The target is the organic solvent tolerance-like N-terminal domain-containing protein, from bacteria.

Target sequence: MKGMKTIFSVLPLMALGECTQHFGTTTCGPGQIQMLDVAGMVYIHDTTVIGETKINGTAHARNSQLNALELNGLGQFNQVLVKGAAKVVGYLEATQSQFNQLTVVAEQLLLDQTEVGPIRIQSHAGQGPVIWLKNGSHVKGNICFEGDKGTVKLNGGASISGQVINGQIIETSK

Starting minibinder sequence: SEDDSDWITVPFLLKVKQKEDGEEVERTFRVEIPFKKTMSESLRRYVVENFKKILEKLKKRLEALN

Computed backbone of the complex, before any changes:
Amino acid sequence: MKGMKTIFSVLPLMALGECTQHFGTTTCGPGQIQMLDVAGMVYIHDTTVIGETKINGTAHARNSQLNALELNGLGQFNQVLVKGAAKVVGYLEATQSQFNQLTVVAEQLLLDQTEVGPIRIQSHAGQGPVIWLKNGSHVKGNICFEGDKGTVKLNGGASISGQVINGQIIETSK
Amino acid sequence: SEDDSDWITVPFLLKVKQKEDGEEVERTFRVEIPFKKTMSESLRRYVVENFKKILEKLKKRLEALN
């Protein structure tokens, strides 16, 4: 299995960085890369992406810095800074992370120990979306539910500086 | 969404049971993954099958939030 990490015949079309691809899986890091535009299962660790990150599939990122983010699918971020515009269509779970702003088309959003700017939720599925803010997570702006009326669930000292537009806030015990 | 001639979009639907005010509520979790049509069919199927496995694990995590 270890020999599968060094595939010399197929390299990502990336300027500088340490990404390898193996049959539907892309693994990046540690290092710095100019941009990322891939499909499949994507694992990013200890990496800075200078430009756009575009993923169709799953994104598992830790200890990394991204600029603009476009994710269609599922994201699980830990200790990730997203400096640019972030749009996620599907699902995002972030822990100990930071977003300058966040636009989501999803029915669920989970933020744990995470700081984020304004949040826009564009769900029109006919069922109210739920945002979980946990363990000291903080929203530095408004949360705007642009489609269905939503719910923000707060626990563990989580807070919002702005208003929740077209939604309600429910405090939960855990 | 205006022109999808270059894309094949694969939808996934997952029903998650969650509690609201002590009552069980079923919520639908929908994810759509666009793939370029130039992507090989066997590779797309592999990714889709692995994504289904990830979604089943996510279902259990979301149901445990309540």
């Amino acid at each position: 299995m270890k020999g599968m990490k060094t595939i010399f015949s197929v390299l990502p079309l990336m300027a500088l960085g340490e990404c390898t691809q193996h049959f539907g899986t892309t693994t990046c890091g540690p290092g710095q890369i100019q941009m990322l535009d891939v499909a499949g299962m994507v694992y990013i660790h200890d990496t800075t992406v200078i430009g756009e990150t575009k993923i169709n599939g799953t994104a598992h990122a830790r200890n990394s810095q991204l600029n603009a983010l476009e994710l269609n699918g599922l994201g699980q971020f830990n200790q990730v800074l997203v400096k640019g515009a972030a749009k996620v269509v599907g699902y995002l779970e972030a822990t100990q992370s930071q977003f300058n702003q966040l636009t989501v088309v999803a029915e669920q959003l989970l933020l744990d120990q995470t700081e984020v700017g304004p949040i826009r939720i564009q769900s029109h599925a006919g069922q109210g979306p739920v945002i979980w803010l946990k363990n000291g997570s903080h929203v530095k702006g408004n949360i705007c539910f642009e489609g269905d009326k939503g719910t923000v669930k707060l626990n563990g000292g989580a807070s919002i500086s702005g208003q929740v537009i077209n939604g309600q806030i429910i405090e939960t015990s855990k | 969404s205006e022109d999808d001639s270059d894309w094949i979009t694969v939808p996934f639907l997952l029903k998650v049971k969650q509690k609201e005010d002590g009552e069980e509520v079923e919520r639908t979790f929908r994810v759509e993954i666009p793939f370029k049509k130039t992507m090989s069919e066997s590779l797309r199927r592999y990714v889709v099958e692995n994504f289904k496995k990830i979604l089943e694990k996510l279902k259990k995590r979301l149901e445990a939030l309540n």

All structures and effects on binding described here are computed predictions, and none is a measurement.

The starting design is our first reference, and its Gln18, in the first strand, hydrogen-bonds to the target's Gln108. How does Gln18→Asn alter the way the binder recognises the target? Predicted recognition worsens, so Gln18 stays. The variant cannot be placed reliably on the target. Asparagine offers the same amide on a side chain one carbon shorter, so it may fall short of its partner.

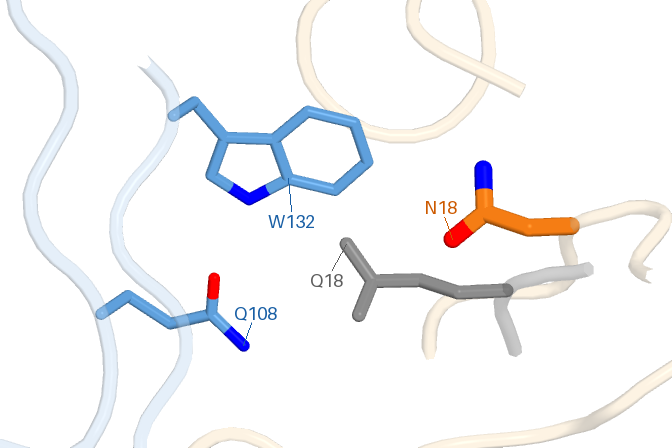
Gln18→Asn, with the old side chain in gray, the new one in orange and the target's Gln108 and Trp132 in blue. Each close-up shows one of several predicted models, with close polar atoms joined by dashes; the discussion ignores those that don't recur across predictions.

In the binder's helix, Val47 rests against the target's Gly40. Is binding preserved, improved or reduced following Val47→Tyr? It is predicted to be roughly preserved, and the reference keeps valine. Tyrosine reaches the target's Met41 as well as Gly40, but the binder's Glu26 loses its backbone hydrogen bond to target Gln127, and its Ile33 and Pro34 lose interactions with target Asn56. The gain and the losses may cancel.

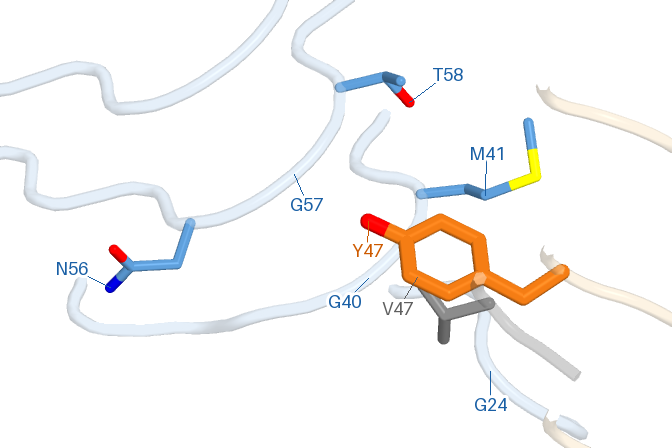
Val47→Tyr, shown with the target's Gly24, Gly40, Met41, Asn56, Gly57 and Thr58.

Further along the helix, Ile54 lies against the target's Thr58 and Leu74. Would Ile54→Glu tighten or loosen the grip? It is predicted to tighten it, and this variant becomes the reference. Glutamate touches the target's Met41 and Thr58, while the binder's Phe51 moves from target Thr58 to Gly57 and its Leu55 meets target Leu74. No salt bridge appears, so the benefit may come from the helix settling differently.

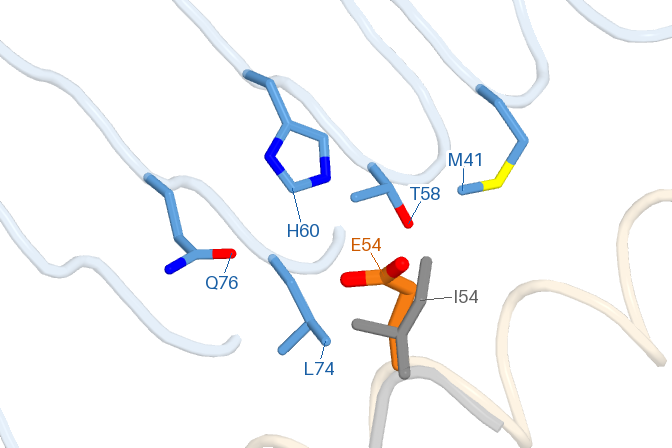
Ile54→Glu among the target's Met41, Thr58, His60, Leu74 and Gln76.

Glu26, in the binder's second strand, only grazes the target's Gln127. Does Glu26→Thr leave the target bound more firmly than the reference does? No, far less firmly in the prediction, and the mutation is dropped. No dependable bound arrangement emerges. Threonine usually suits a strand, and so slight an original contact does not explain so large a loss.

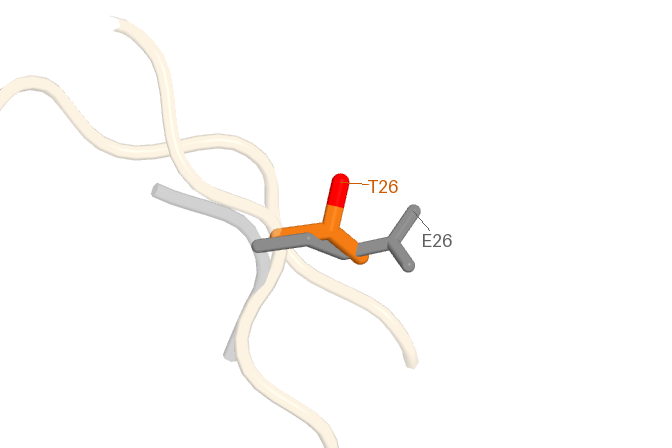
Glu26→Thr, with the variant laid onto the earlier design's pose and no target residue near enough to draw.

The binder's Val31, in the second strand, covers the target's Gly73 and Gly90, while Arg61 in its helix forms a salt bridge with target Glu93. Would one expect Val31→Phe/Arg61→Thr to bind less well than the reference? No, better binding is predicted, and both mutations are carried forward.

Phe31 covers the same glycines and reaches the target's Tyr91, whereas Thr61 hardly meets Glu93, and the binder's Leu55 eases away from target Leu74. Glycines leave room on a sheet's surface that a ring could plausibly fill, though this step alone cannot apportion the credit.

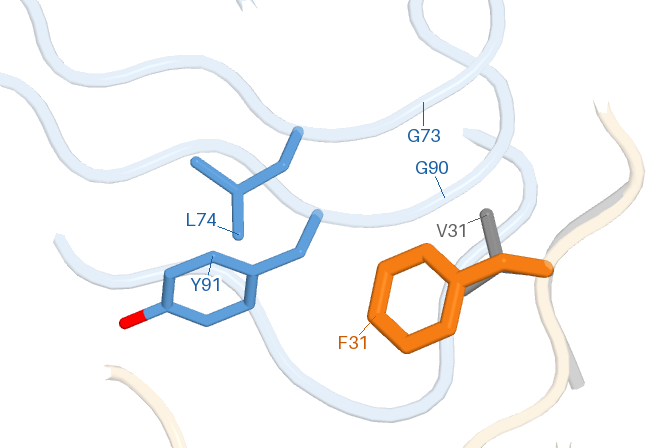
Val31→Phe beside the target's Gly73, Leu74, Gly90 and Tyr91.

On the binder's helix, Tyr46 leans on the target's Phe23 and Met41, and Leu55 now only brushes target Leu74. Which direction does binding move with Tyr46→Glu/Leu55→Val? Predicted binding moves sharply downward, and the reference stands. Glu46 still touches Phe23 but loses Met41, and Val55 remains at the fringe of Leu74. Putting a charge against hydrophobic side chains could be costly, but either mutation may be responsible.

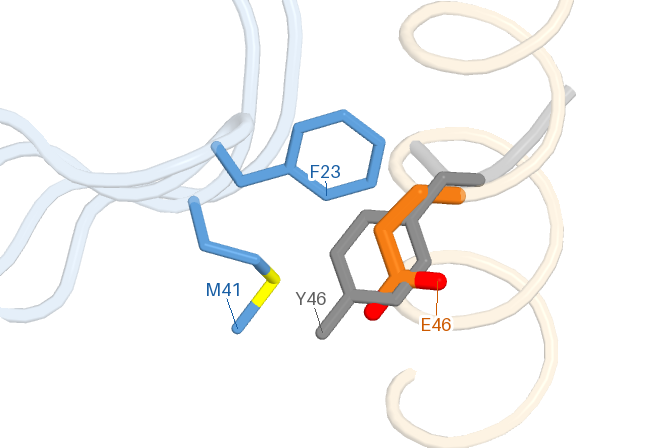
Tyr46→Glu with the target's Phe23 and Met41.

The next step changes only the binder's Leu55, with its glancing contact to target Leu74. How does Leu55→Phe alter recognition of the target? Modelled recognition becomes far worse, so leucine stays. The variant's position on the target is uncertain, leaving no contacts to interpret. A bulky ring might disturb how the helix fits against the rest of the binder.

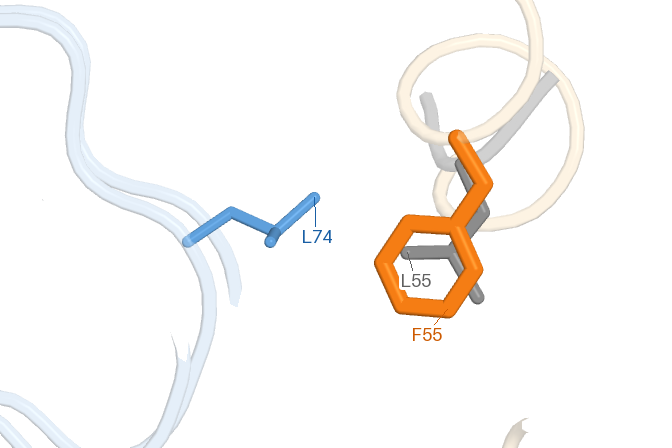
Leu55→Phe near the target's Leu74.

Thr61 in the reference makes only faint contact with the target's Glu93. Is binding preserved, improved or reduced following Thr61→Arg? It is predicted to improve, giving a new reference. The salt bridge to Glu93 returns, probably because arginine has the reach and positive charge that threonine lacks. This design also differs from the earlier Ile54→Glu reference only by Val31→Phe, so the phenylalanine can now be credited with a predicted gain of its own.

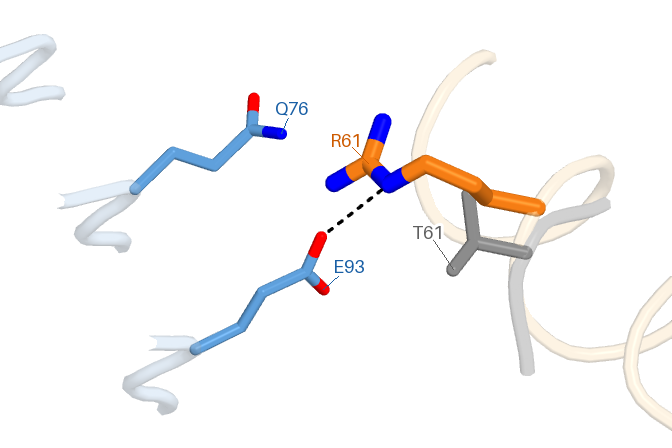
Thr61→Arg with the target's Gln76 and Glu93.

The binder's Tyr46 currently sits against the target's Phe23. Would Tyr46→Leu tighten or loosen the grip? It is predicted to loosen it greatly, and tyrosine is retained. The binder docks differently, with Leu46 against the target's Val89 and His124. Hydrophobic character alone seems insufficient here, and the aromatic contact with Phe23 may help hold the binder in place.

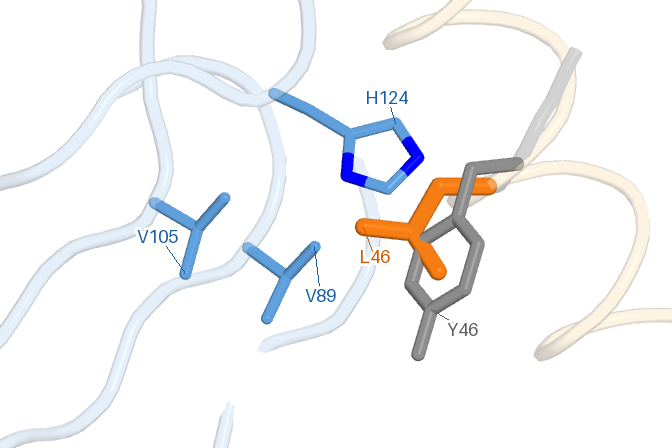
Tyr46→Leu, with the old binder laid onto the new pose beside the target's Val89, Val105 and His124.

Phe29, in the binder's second strand, contacts the target's Tyr91, Glu107 and Gln108. Does Phe29→Leu leave the target more firmly bound? Yes, according to the prediction, and the variant takes over as the reference. Leucine keeps Tyr91 and Gln108 but gives up Glu107. Nearby, the binder's Arg27 loses a hydrogen bond to the backbone of target Gly128 and approaches target Lys153, another positive charge. These contacts do not explain the gain, although the smaller side chain may fit more easily beside Tyr91.

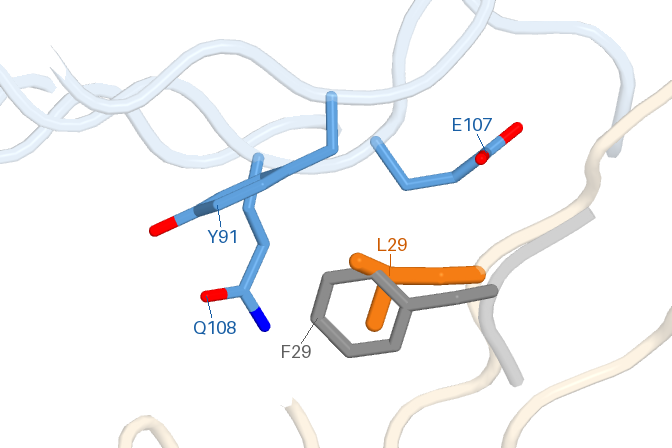
Phe29→Leu with the target's Tyr91, Glu107 and Gln108.

The binder's neighbouring Arg30 makes a backbone hydrogen bond to the target's Glu107. Would one expect Arg30→Ala to bind less well than the reference? Yes, much weaker binding is predicted, and arginine stays. Alanine keeps that bond, lies against target His124 and forms a backbone hydrogen bond to it. The binder's Arg27 regains target Gly128 and leaves Lys153, while its Ile33 loses target Gly57. Little of this accounts for the drop, a reminder that a side chain can matter even when the visible contact runs through the backbone.

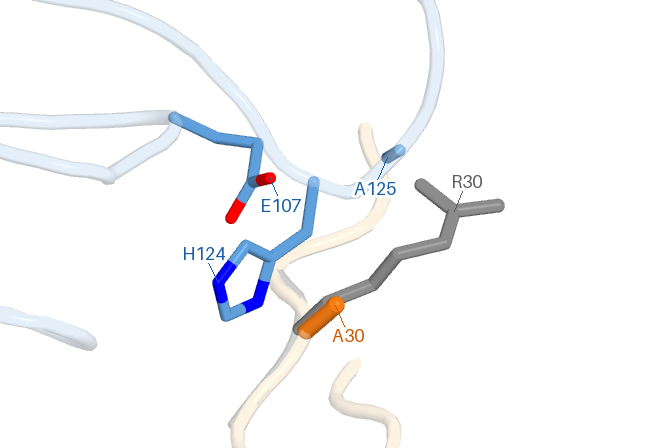
Arg30→Ala with the target's Glu107, His124 and Ala125.

Along the same binder strand, Leu29 touches the target's Tyr91 and Gln108, and Ile33 touches the target's Asn56 and Gly57. Which way does binding move with Leu29→Ala/Ile33→Ala? Steeply downward in the prediction, so neither mutation is kept. The binder finds no convincing placement. Trimming both side chains probably removes too much packing surface, though their separate shares are unknown.

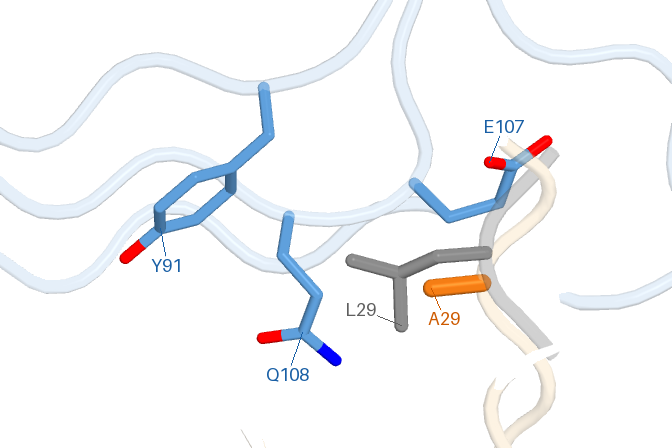
Leu29→Ala with the target's Tyr91, Glu107 and Gln108.

The binder's Ile33 therefore still spans the target's Asn56 and Gly57. How does Ile33→Val alter recognition? Predicted recognition is essentially unchanged, and the reference keeps isoleucine. Valine holds on to Asn56 and lets go of Gly57. Both side chains branch at the beta carbon and suit a strand, which may matter more than the glycine contact.

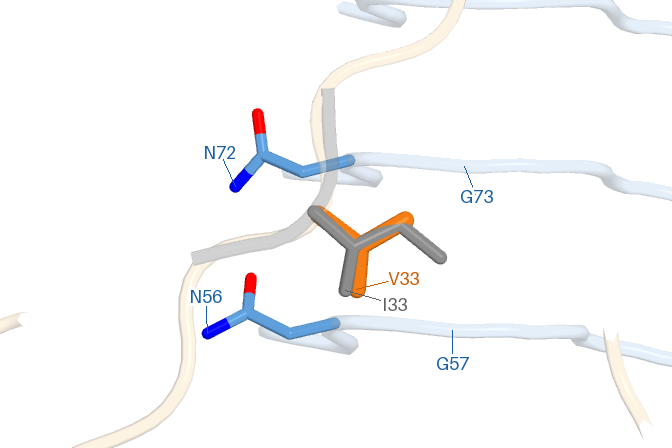
Ile33→Val among the target's Asn56, Gly57, Asn72 and Gly73.

Lys19, in the binder's first strand, skims the target's Lys153, and Leu58 in its helix nestles against target Leu74 and Tyr91. Is binding preserved, improved or reduced following Lys19→Trp/Leu58→Met? Computed binding is reduced, and the pair is set aside. Both new residues keep the old partners, while the binder's Arg61 gains a hydrogen bond to target Gln76 and its Ile33 slips off target Gly57. These shifts offer no clear cause, and neither mutation can be singled out.

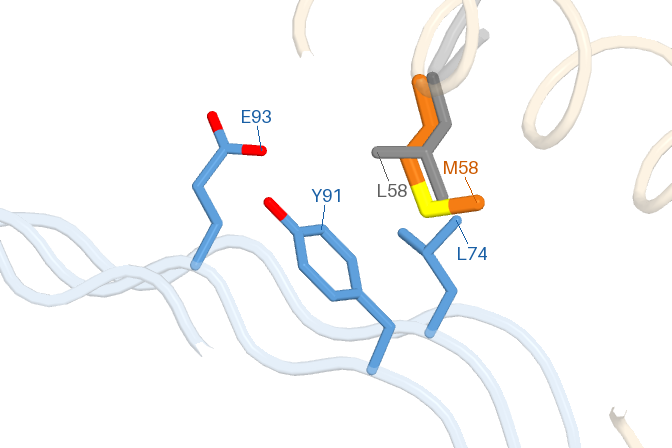
Leu58→Met with the target's Leu74, Tyr91 and Glu93.

In the reference, Ile33 meets the target's Asn56 and Gly57, and Tyr46 lies over the target's Phe23 and Gly24. Would Ile33→Leu/Tyr46→Glu tighten or loosen the grip? The modelled grip is far looser, so the reference holds. The binder takes a different position, where Leu33 touches only Gly57, and Glu46 contacts the target's Val89 and His124, hydrogen-bonding to the latter. Every variant lacking Tyr46 has fared badly, which points to the lost ring, although Leu33 may contribute.

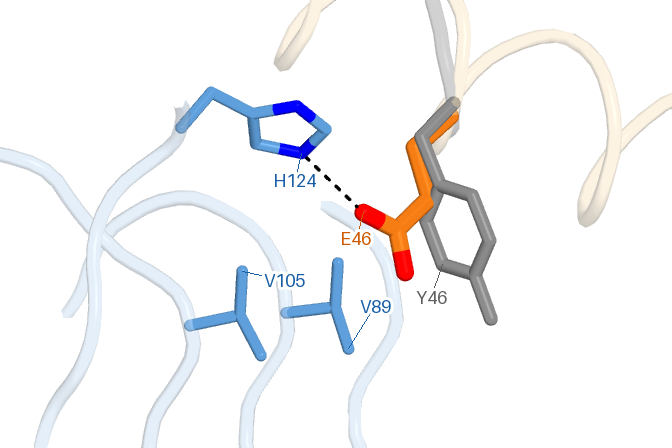
Tyr46→Glu, with the old binder laid onto the new pose beside the target's Val89, Val105 and His124.

The binder's Gln18 still hydrogen-bonds to the target's Gln108. In this altered background, does Gln18→Asn leave the target bound more firmly than the reference does? No, it is predicted to be held far less firmly, and glutamine remains. The binder sits differently, and Asn18 has no consistent partner on the target. As in the first step, the shorter reach is a likely cause.

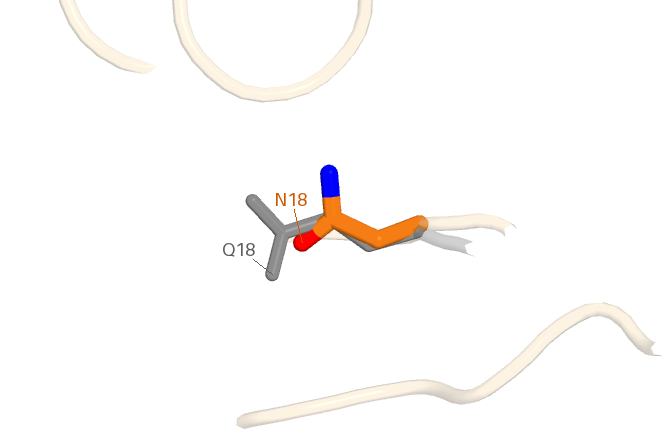
Gln18→Asn, with the old binder laid onto the new pose and no target residue near enough to draw.

The best design overall carries Phe29→Leu/Val31→Phe/Ile54→Glu. Its interface is confidently modelled, and its predicted binding is far better than that of the starting design.

Final sequence: SEDDSDWITVPFLLKVKQKEDGEEVERTLRFEIPFKKTMSESLRRYVVENFKKELEKLKKRLEALN

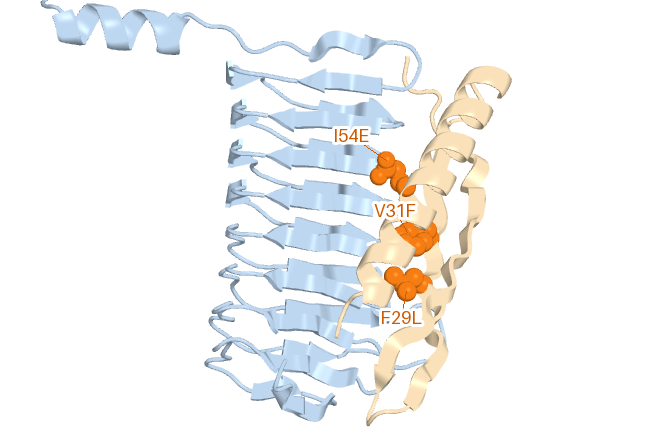
The whole final complex, with the target in pale blue, the binder in pale orange and the side chains that differ from the start as orange spheres.

Against this target, the predictions favor a binder strand held by backbone hydrogen bonds, from Glu26 and Thr28 to target Gln127, from Arg30 to target Glu107 and from Pro34 to target Asn56. Its hydrophobic side chains should be sized to their sites: phenylalanine at 31 over the target's Gly73, Gly90 and Tyr91, leucine at 29, and isoleucine or valine at 33. In the binder's first strand, glutamine at 18 supplies the reach to target Gln108.

On the binder's helix, the predictions favor tyrosine at 46 against target Phe23, glutamate at 54 beside target Thr58 and arginine at 61 paired with target Glu93. They argue against shortening the binder's Gln18, removing the ring at 46, placing phenylalanine at 55 or cutting both 29 and 33 to alanine. The binder's Glu26 and Arg30 are also best kept, since the replacement tried at each brings a large predicted loss that the contacts leave unexplained.